# Mutating a minibinder against protein archease

Our target is protein archease.

Target sequence: MPYRLLDHTADLAIEVEAEDLEGLFVEAARAMFNEIVGDLGSVRPAEERKFELREDTLEDLLVSWLSELLFLFDVEKMLFSEFEVEIEDGTLRGRARGEKYDRERHELRTGIKSVTYHMLEIRRSEDRYKVTVVFDI

Starting binder: MDEIVKRILDMILSEEFNIKDEEKFKELIDIVDELEDEELREFFKRRIEIYHGSPENSPKGIAVLVRYLYLAYEYWKERKAAQ

The two are predicted to dock like this:
């Protein structure tokens, strides 16, 4: 007889896939910002930020990549809509282009608090990479 | 201010630290309150409070918190130096 309703999770899960790792990291970043702003087309790719990140695993590298982008939104109010990623020997070199949040042009959708490691595993099947990323909101 | 930030990060990274422990959380917030720069102090508090209230409690999740705090400190340093 005993049961209990679990409180709803305060998280957002996205699943992305791509034909290579660089594409997977790009698609993950695009998905994250599409949830943040709702209409990624409203974000002009006017300003560029560059990244160089190094981690021991691809999962750690993905978390670092997404966390750096989220950090810039948090402190610089940057919304990003275009991404380029190169990965070699555990090092990611990235570029992201966007603009500062403008209350008159951008409508924020989801408040993402952090990128989590929950269920995080980059999987390869045949010619495709897949990953599910869970965000705390 | 560099010494205070180091104390904060060292405390979070210590083996005995558990962000869900109310006493440790309060000790950490007390150290954060020693930061003189209001913007950095409020940033640190907000991030730590998010993780205190989050179901995420893994060592890797705590590493994300540490990275976030370190990036905030570096951002603040660059801004202060560029004044």
């Amino acid at each position: 007889m005993p049961y209990r309703l679990l409180d709803h999770t305060a998280d957002l899960a996205i699943e992305v896939e791509a034909e290579d790792l660089e594409g997977l990291f790009v698609e993950a970043a695009r998905a994250m910002f599409n949830e943040i702003v709702g209409d990624l087309g409203s974000v002009r790719p006017a300003e560029e930020r560059k990244f160089e990140l190094r981690e021991d695993t691809l999962e750690d590298l993905l978390v670092s990549w997404l966390s750096e982008l989220l950090f810039l939104f948090d402190v610089e109010k940057m919304l990003f809509s275009e991404f380029e990623v190169e990965i070699e020997d555990g090092t990611l070199r990235g570029r992201a282009r966007g603009e500062k949040y403008d209350r008159e042009r951008h409508e924020l959708r989801t408040g993402i608090k952090s990128v989590t490691y929950h269920m995080l595993e980059i999987r390869r099947s045949e010619d495709r990479y897949k990953v599910t990323v869970v965000f705390d909101i | 201010m560099d010494e205070i930030v180091k104390r904060i990060l060292d405390m979070i990274l210590s083996e005995e630290f558990n962000i869900k422990d109310e006493e440790k959380f309060k000790e950490l917030i007390d150290i954060v309150d020693e930061l003189e720069d209001e913007e950095l102090r409020e940033f640190f508090k907000r991030r730590i409070e998010i993780y205190h209230g989050s179901p995420e409690n893994s060592p890797k999740g705590i590493a994300v918190l540490v990275r976030y705090l370190y990036l905030a400190y570096e951002y603040w340093k660059e801004r202060k130096a560029a004044q």

All the structures and binding effects here are model predictions, and experiments might show something different.

## 1. G61W/Y68R/L71Y

There is reason to expect that G61W/Y68R/L71Y makes binding much weaker than in the starting design. All three sites are in the binder's fourth helix, where Gly61 grazes target Tyr117, Tyr68 rests on target Phe71, and Leu71 meets target Glu68 and Phe71. The mutant cannot be placed reliably. Added bulk, or a charge beside that phenylalanine, could be responsible, but we can't separate them. The starting design remains the current lead.

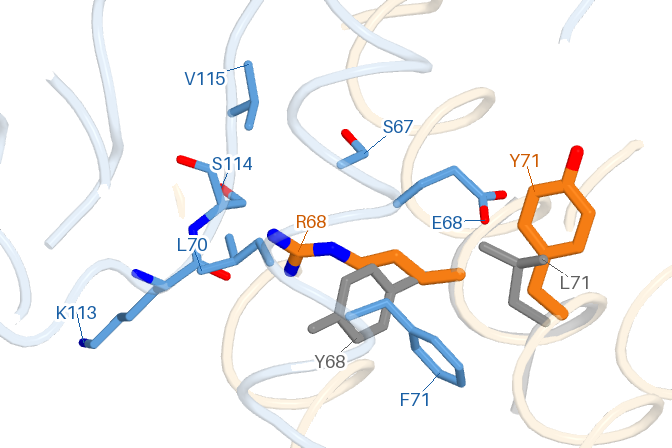
Y68R and L71Y are overlaid on the earlier pose near target Glu68 and Phe71, with old side chains gray, new ones orange and target residues blue. In every panel, a dashed line is a polar contact in that particular model; the description keeps to bonds found in a majority of the models.

## 2. E56R/L71T/A72M

With E56R/L71T/A72M, the binder is predicted to hold the target far less tightly. We reverse the charge of its loop residue Glu56, which skims target Thr116, Tyr117 and His118. We also alter its Leu71 and Ala72, both against target Phe71, making one polar and the other larger. No dependable pose emerges, so the cause stays open, and we keep the current lead.

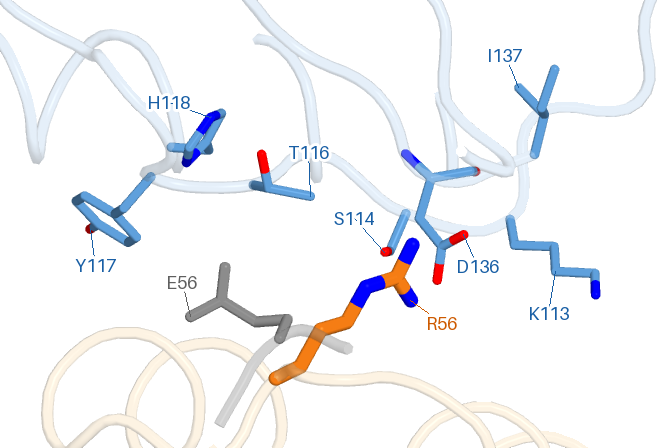
E56R is overlaid on the earlier pose beside target Thr116, Tyr117 and His118.

## 3. E56Q/Y75V

One would expect the E56Q/Y75V mutant to bind more weakly than the current lead. The binder's loop loses a negative charge, and its Tyr75 loses the ring that lies against target Val75 and Glu76. Valine may be too short to cover that surface, though the mutant's placement is too uncertain to tell. Neither mutation is kept.

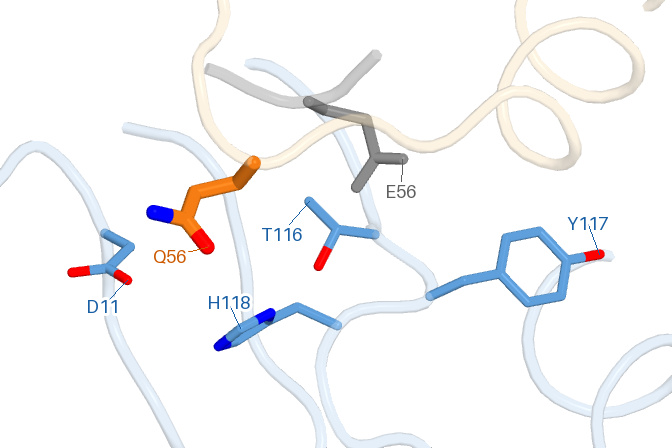
E56Q is shown with target Thr116, Tyr117 and His118.

## 4. E56D/W76Y

The thing to know about E56D/W76Y is that it strengthens the predicted interaction. The binder's Asp56 keeps the charge on a shorter side chain and now brushes only target Thr116. In its fourth helix, Trp76 has no consistent partner, whereas tyrosine just reaches target Val75. Binder Arg67 also settles against target Ser64. These small shifts don't tell us which mutation helps, and both enter the current lead.

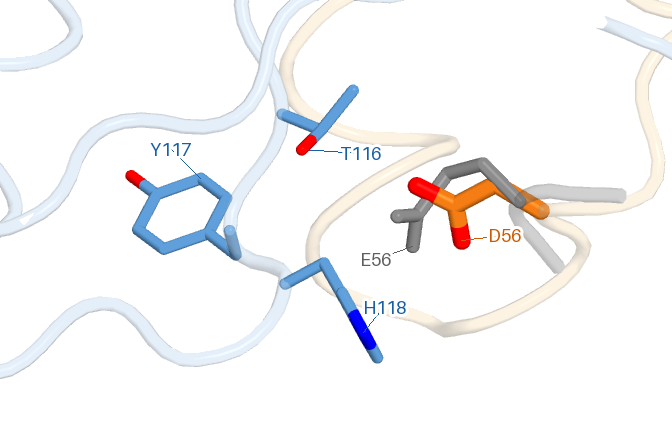
E56D is shown with target Thr116, Tyr117 and His118.

## 5. Y68M/A72G

In the Y68M/A72G mutant, the modelled interaction is strengthened. The binder's Met68 takes over the tyrosine's contact with target Phe71, while Gly72 touches that ring more lightly than alanine does. Binder Tyr76 now sits properly against target Val75. Perhaps a flexible hydrophobic chain and a smaller neighbour let the helix settle closer. We carry both mutations forward.

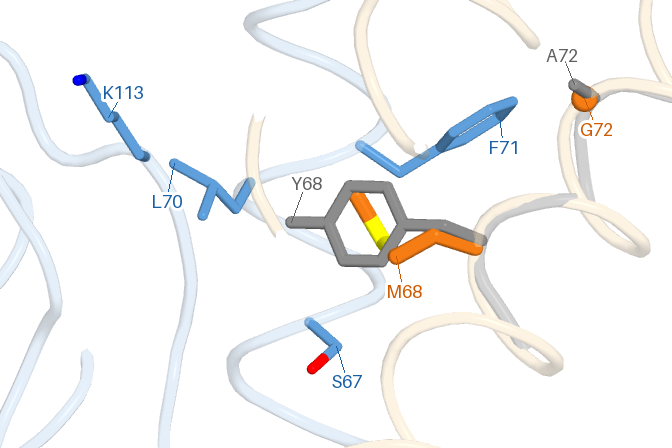
Y68M and A72G are shown around target Phe71.

## 6. I50V/P55E/Y70E

Flagging I50V/P55E/Y70E: probably tighter than the current lead, by prediction. In the binder's third helix, Val50 keeps isoleucine's contact with target Lys113. In its loop, Glu55 lightly meets target His8 and Thr9, where proline has no regular partner. Binder position 70 stays off the interface with either residue. The contacts don't really explain the gain, but all three mutations join the current lead.

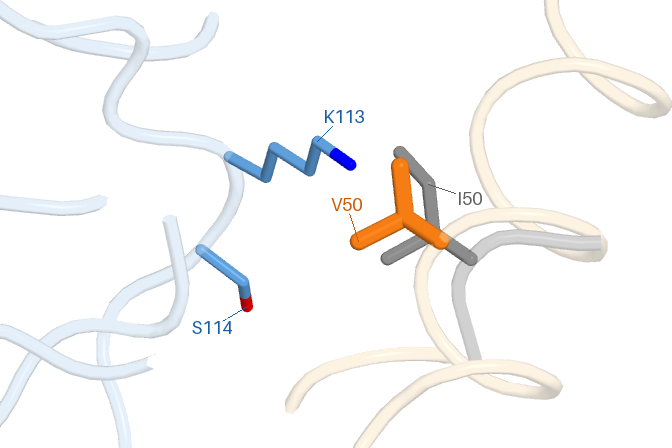
I50V is shown with target Lys113 and Ser114.

## 7. R46K/L71V

There is reason to expect that R46K/L71V makes binding much weaker. Lys46, in the binder's third helix, retains arginine's salt bridge to target Asp74, and its Val71 still meets target Glu68 and Phe71. But binder Phe43 loses target Asp74, and binder Tyr76 loses target Val75. The shorter side chains may seat the helices differently while keeping their own partners. The current lead stands.

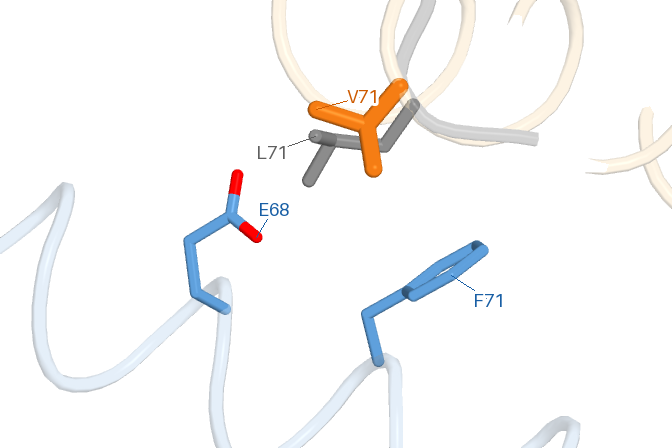
L71V is shown with target Glu68 and Phe71.

## 8. R46Y/Y75R

With R46Y/Y75R, the binder appears in the model to bind far less tightly. Its Tyr46 cannot form the salt bridge to target Asp74 and only grazes that residue and target Lys113. Its Arg75 keeps tyrosine's contacts with target Phe71 and Val75 and forms a salt bridge to target Glu76. Binder Phe43 and Tyr76 lose the same contacts as before. The new charge pair apparently can't cover the losses, so we drop this mutant.

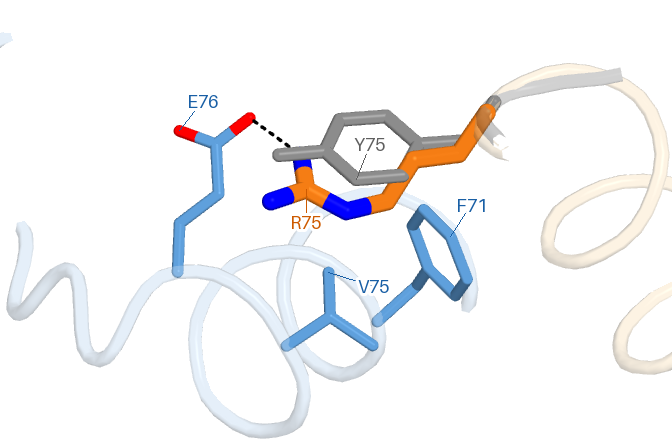
Y75R is shown with target Phe71, Val75 and Glu76.

## 9. M68N

One would expect the M68N mutant to bind far more weakly than the current lead. The binder's Met68 lies against target Ser67 and Phe71, and with asparagine there the model finds no convincing arrangement. Because this mutation comes alone, we can pin the loss on it. The patch probably needs a sizeable, greasy side chain, which tyrosine and methionine both supply. Methionine stays.

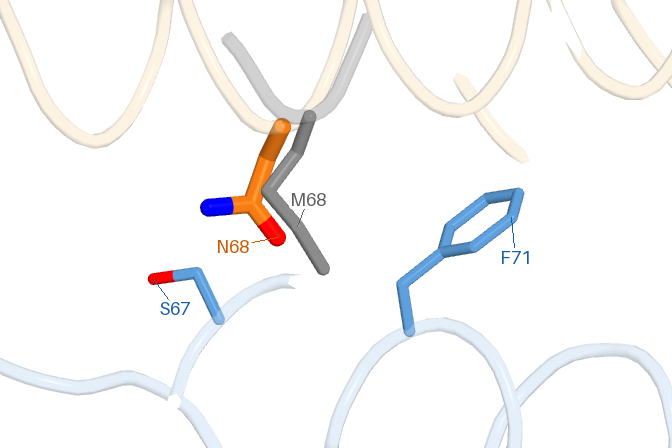
M68N is shown with target Ser67 and Phe71.

## 10. E55D/G72Y/Y76D

The thing to know about E55D/G72Y/Y76D is that it greatly weakens the predicted interaction. The binder's Asp55, replacing a light touch on target His8 and Thr9, sits near target Asp11, where like charges may repel. Its Tyr72 reaches target Phe71 and Val75 more fully than glycine can, but its Asp76 gives up target Val75. Binder Asp56 and Arg67 gain polar contacts, while binder Arg47 loses its salt bridge to target Asp74. We keep none of these mutations.

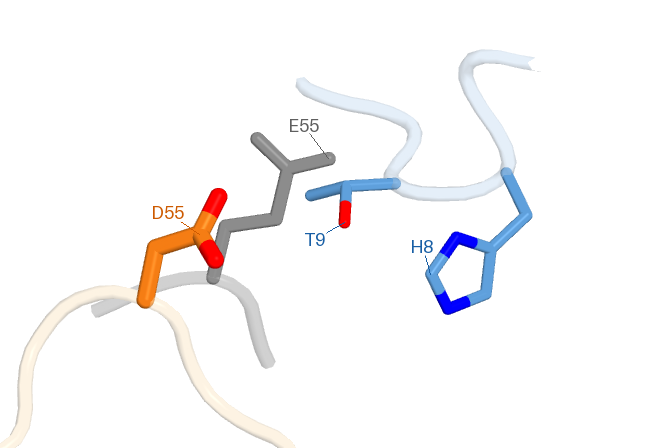
E55D is shown with target His8 and Thr9.

## 11. R47K/L71F

In the R47K/L71F mutant, the computed interaction is greatly weakened. Arg47, in the binder's third helix, both pairs with target Asp74 and hydrogen-bonds to the backbone of target Lys113. Lysine manages only the salt bridge, plausibly because it lacks arginine's broad, forked tip. The binder's Phe71 adds target Ser67 to leucine's contacts, yet its Phe43 and Tyr76 again lose contacts. The current lead is unchanged.

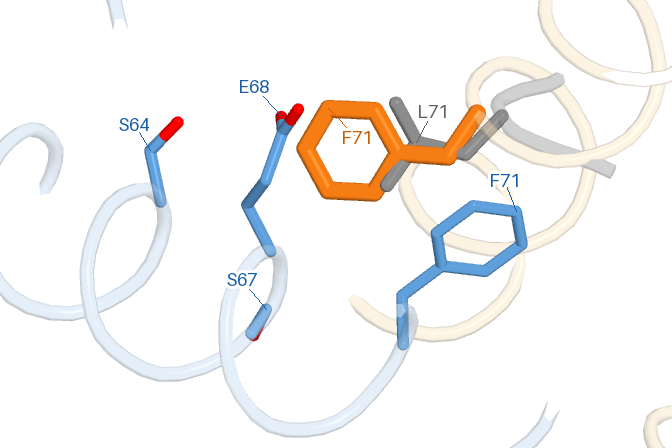
L71F is shown with target Ser64, Ser67, Glu68 and Phe71.

## 12. K60L

Flagging K60L: the prediction is that it's probably much looser than the current lead. Lys60, in the binder's fourth helix, forms a salt bridge to target Asp60 and leans on target Tyr117. Leucine offers hydrocarbon but no charge, and the mutant has no trustworthy pose. This suggests that the site needs lysine's positive tip, its reach, or both, so we retain it.

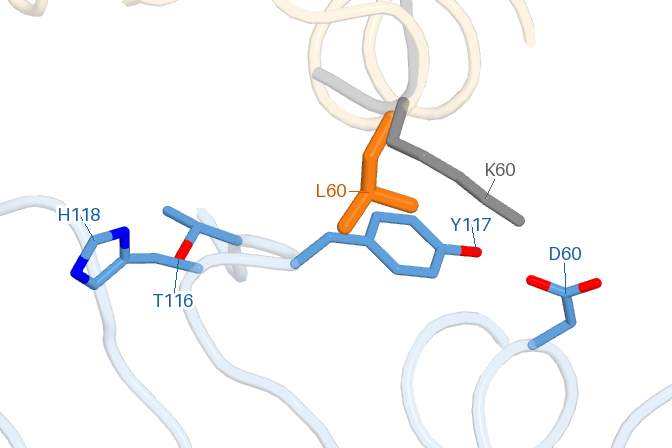
K60L is overlaid on the earlier pose near target Asp60 and Tyr117.

## 13. R47W/S54A/L71F

There is reason to expect that R47W/S54A/L71F makes binding much weaker. The binder's Trp47 hydrogen-bonds to target Asp74 but loses the salt bridge and the bond to target Lys113's backbone. In its loop, Ala54 lacks the hydroxyl that bonds to target Asp136. Its Phe71 keeps leucine's partners. The lost polar links are a likely cause, though none is tested alone, and we set the mutant aside.

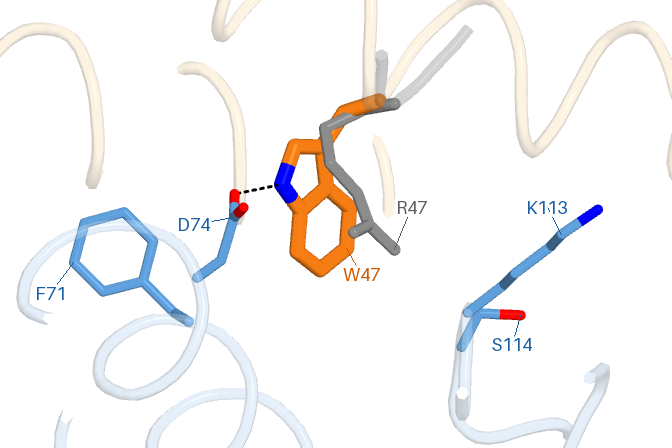
R47W is shown with target Phe71, Asp74 and Lys113.

## 14. D56P/M68A/L71I

With D56P/M68A/L71I, the binder is expected to bind far less tightly. Proline removes a charge and constrains the binder's loop near target Thr116. Beside target Phe71, alanine strips away most of binder Met68, and isoleucine reshapes binder Leu71. The model can't settle on a placement. Poorer coverage of that ring would fit what we saw with M68N, but any of the three could contribute. We stay with the current lead.

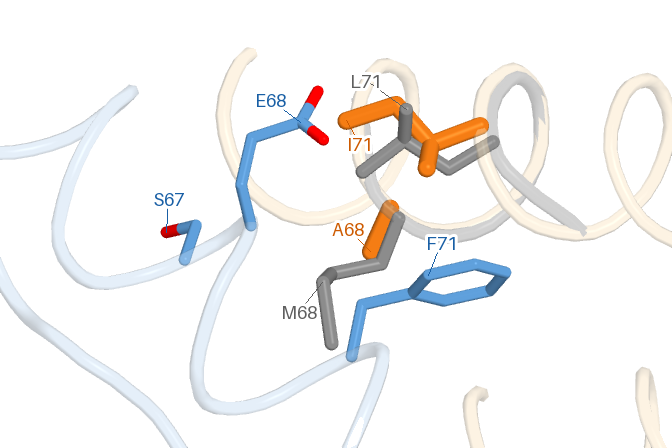
L71I and M68A are overlaid on the earlier pose near target Ser67, Glu68 and Phe71.

## 15. G61Y

One would expect the G61Y mutant to bind more tightly than the current lead. The binder's Gly61 has no lasting contact, whereas tyrosine lies along target Ser114 and Thr116 and hydrogen-bonds to target Ser114 and Asp136. Binder Asp56 also engages target Thr116 and the backbone of target Tyr117, although binder Val64 and Arg67 each give up some packing. A ring with a hydroxyl seems well suited to these polar residues. This becomes the current lead.

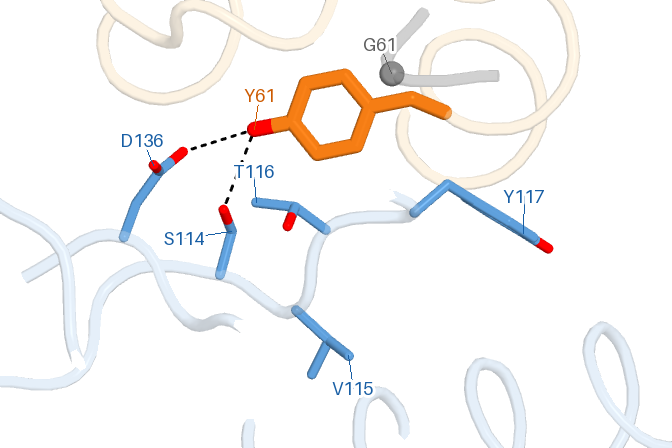
G61Y is shown with target Ser114, Thr116 and Asp136.

## 16. Y73D

The thing to know about Y73D is that it sharply weakens predicted binding. Neither residue at this position in the binder's fourth helix makes steady contact with the target. Even so, binder Tyr51, Ser54 and Asp56 lose contacts with target Ser114, Asp136 and Thr116, respectively, while binder Glu39 and Leu40 pick up new ones. The tyrosine may support the binder's own fold, so that replacing it shifts the interface. We keep Tyr73.

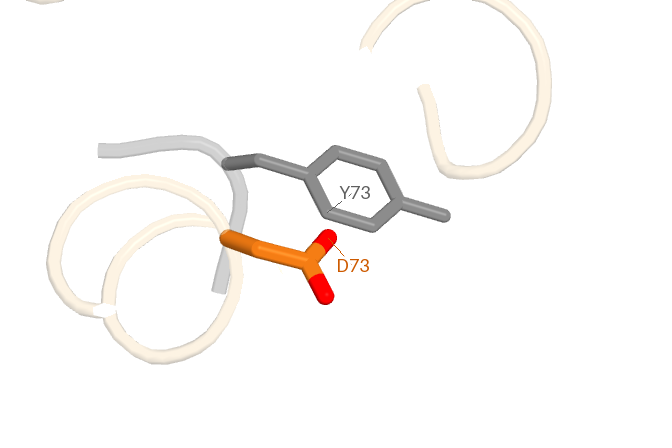
Y73D is shown with no target residue close enough to draw.

## 17. D56N

In the D56N mutant, the predicted interaction is weakened. The binder's Asn56 still rests on target Thr116, but trades the hydrogen bond to target Tyr117's backbone for one to target Asp136. Binder Lys60, Tyr61 and Tyr75 each lose a contact too. An amide can donate hydrogen bonds as well as accept them, which may draw the loop into a less favorable arrangement. Aspartate stays.

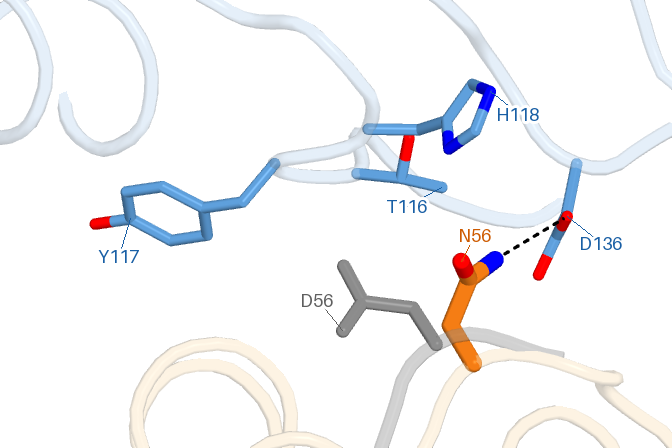
D56N is shown with target Thr116, Tyr117 and Asp136.

## 18. V50N/Y61K/Y75F

Flagging V50N/Y61K/Y75F: probably far looser than the current lead, in the model. The binder's Val50, against target Lys113, turns polar. Its Tyr61 loses the ring and hydroxyl that engage target Ser114, Thr116 and Asp136. Its position 75 keeps a ring but loses the hydroxyl that likely bonds to target Val75's backbone. Without a reliable pose we can't divide the blame, and the current lead stands.

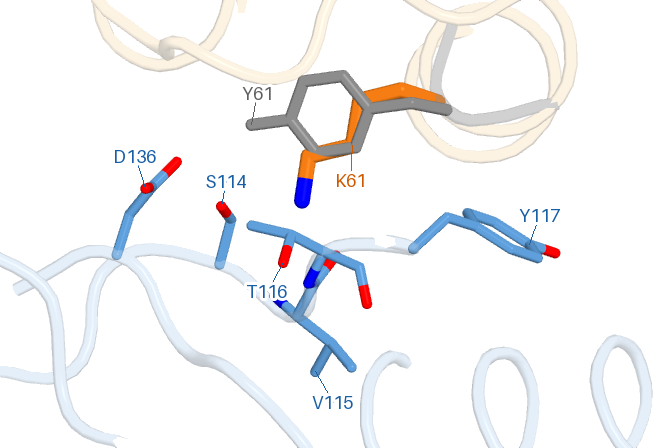
Y61K is overlaid on the earlier pose near target Ser114, Thr116 and Asp136.

## What archease wants from a binder

The best design overall is the lead from mutant 15, carrying I50V/P55E/E56D/G61Y/Y68M/Y70E/A72G/W76Y. It is predicted to bind much better than the starting design, with a confidently modelled interface.

Final binder: MDEIVKRILDMILSEEFNIKDEEKFKELIDIVDELEDEELREFFKRRIEVYHGSEDNSPKYIAVLVRMLELGYEYYKERKAAQ

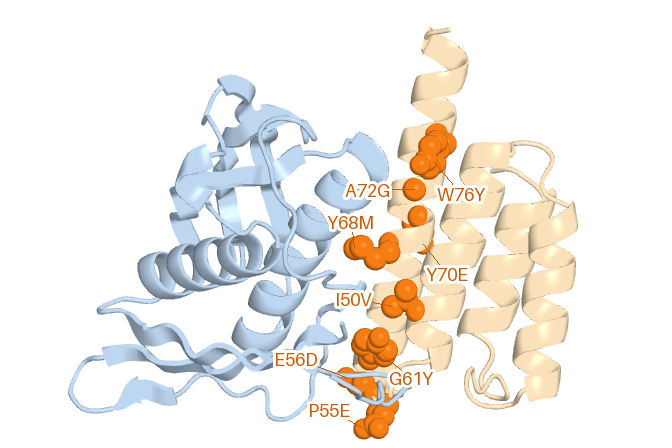
The final complex shows the target in pale blue and the binder in pale orange, with side chains that differ from the start as orange spheres.

The predictions favor hydrophobic cover along the target helix bearing Ser67, Phe71 and Val75, supplied by binder Phe43, Met68, Leu71, Tyr75 and Tyr76. Binder position 68 seems to need a sizeable, largely nonpolar side chain. Every mutant replacing binder Leu71 or Tyr75 fares worse, though always with other mutations present.

They also favor positive charges facing the target's acids: binder Arg46 and Arg47 at target Asp74, binder Lys60 at target Asp60, and binder Arg67 at target Glu55 and Glu68. Along the target's stretch from Lys113 to Tyr117, and at its Asp136, they favor the binder's compact Val50, aromatic Tyr51, and hydrogen-bonding Ser54, Asp56 and Tyr61. Of these, Tyr61 is the one shown to improve predicted binding as a single mutation.

The predictions argue against a short polar residue at binder position 68, removing the charge at 56 or 60, and possibly crowding an acid against target Asp11. They also favor keeping binder Tyr73, which seems to matter without touching the target.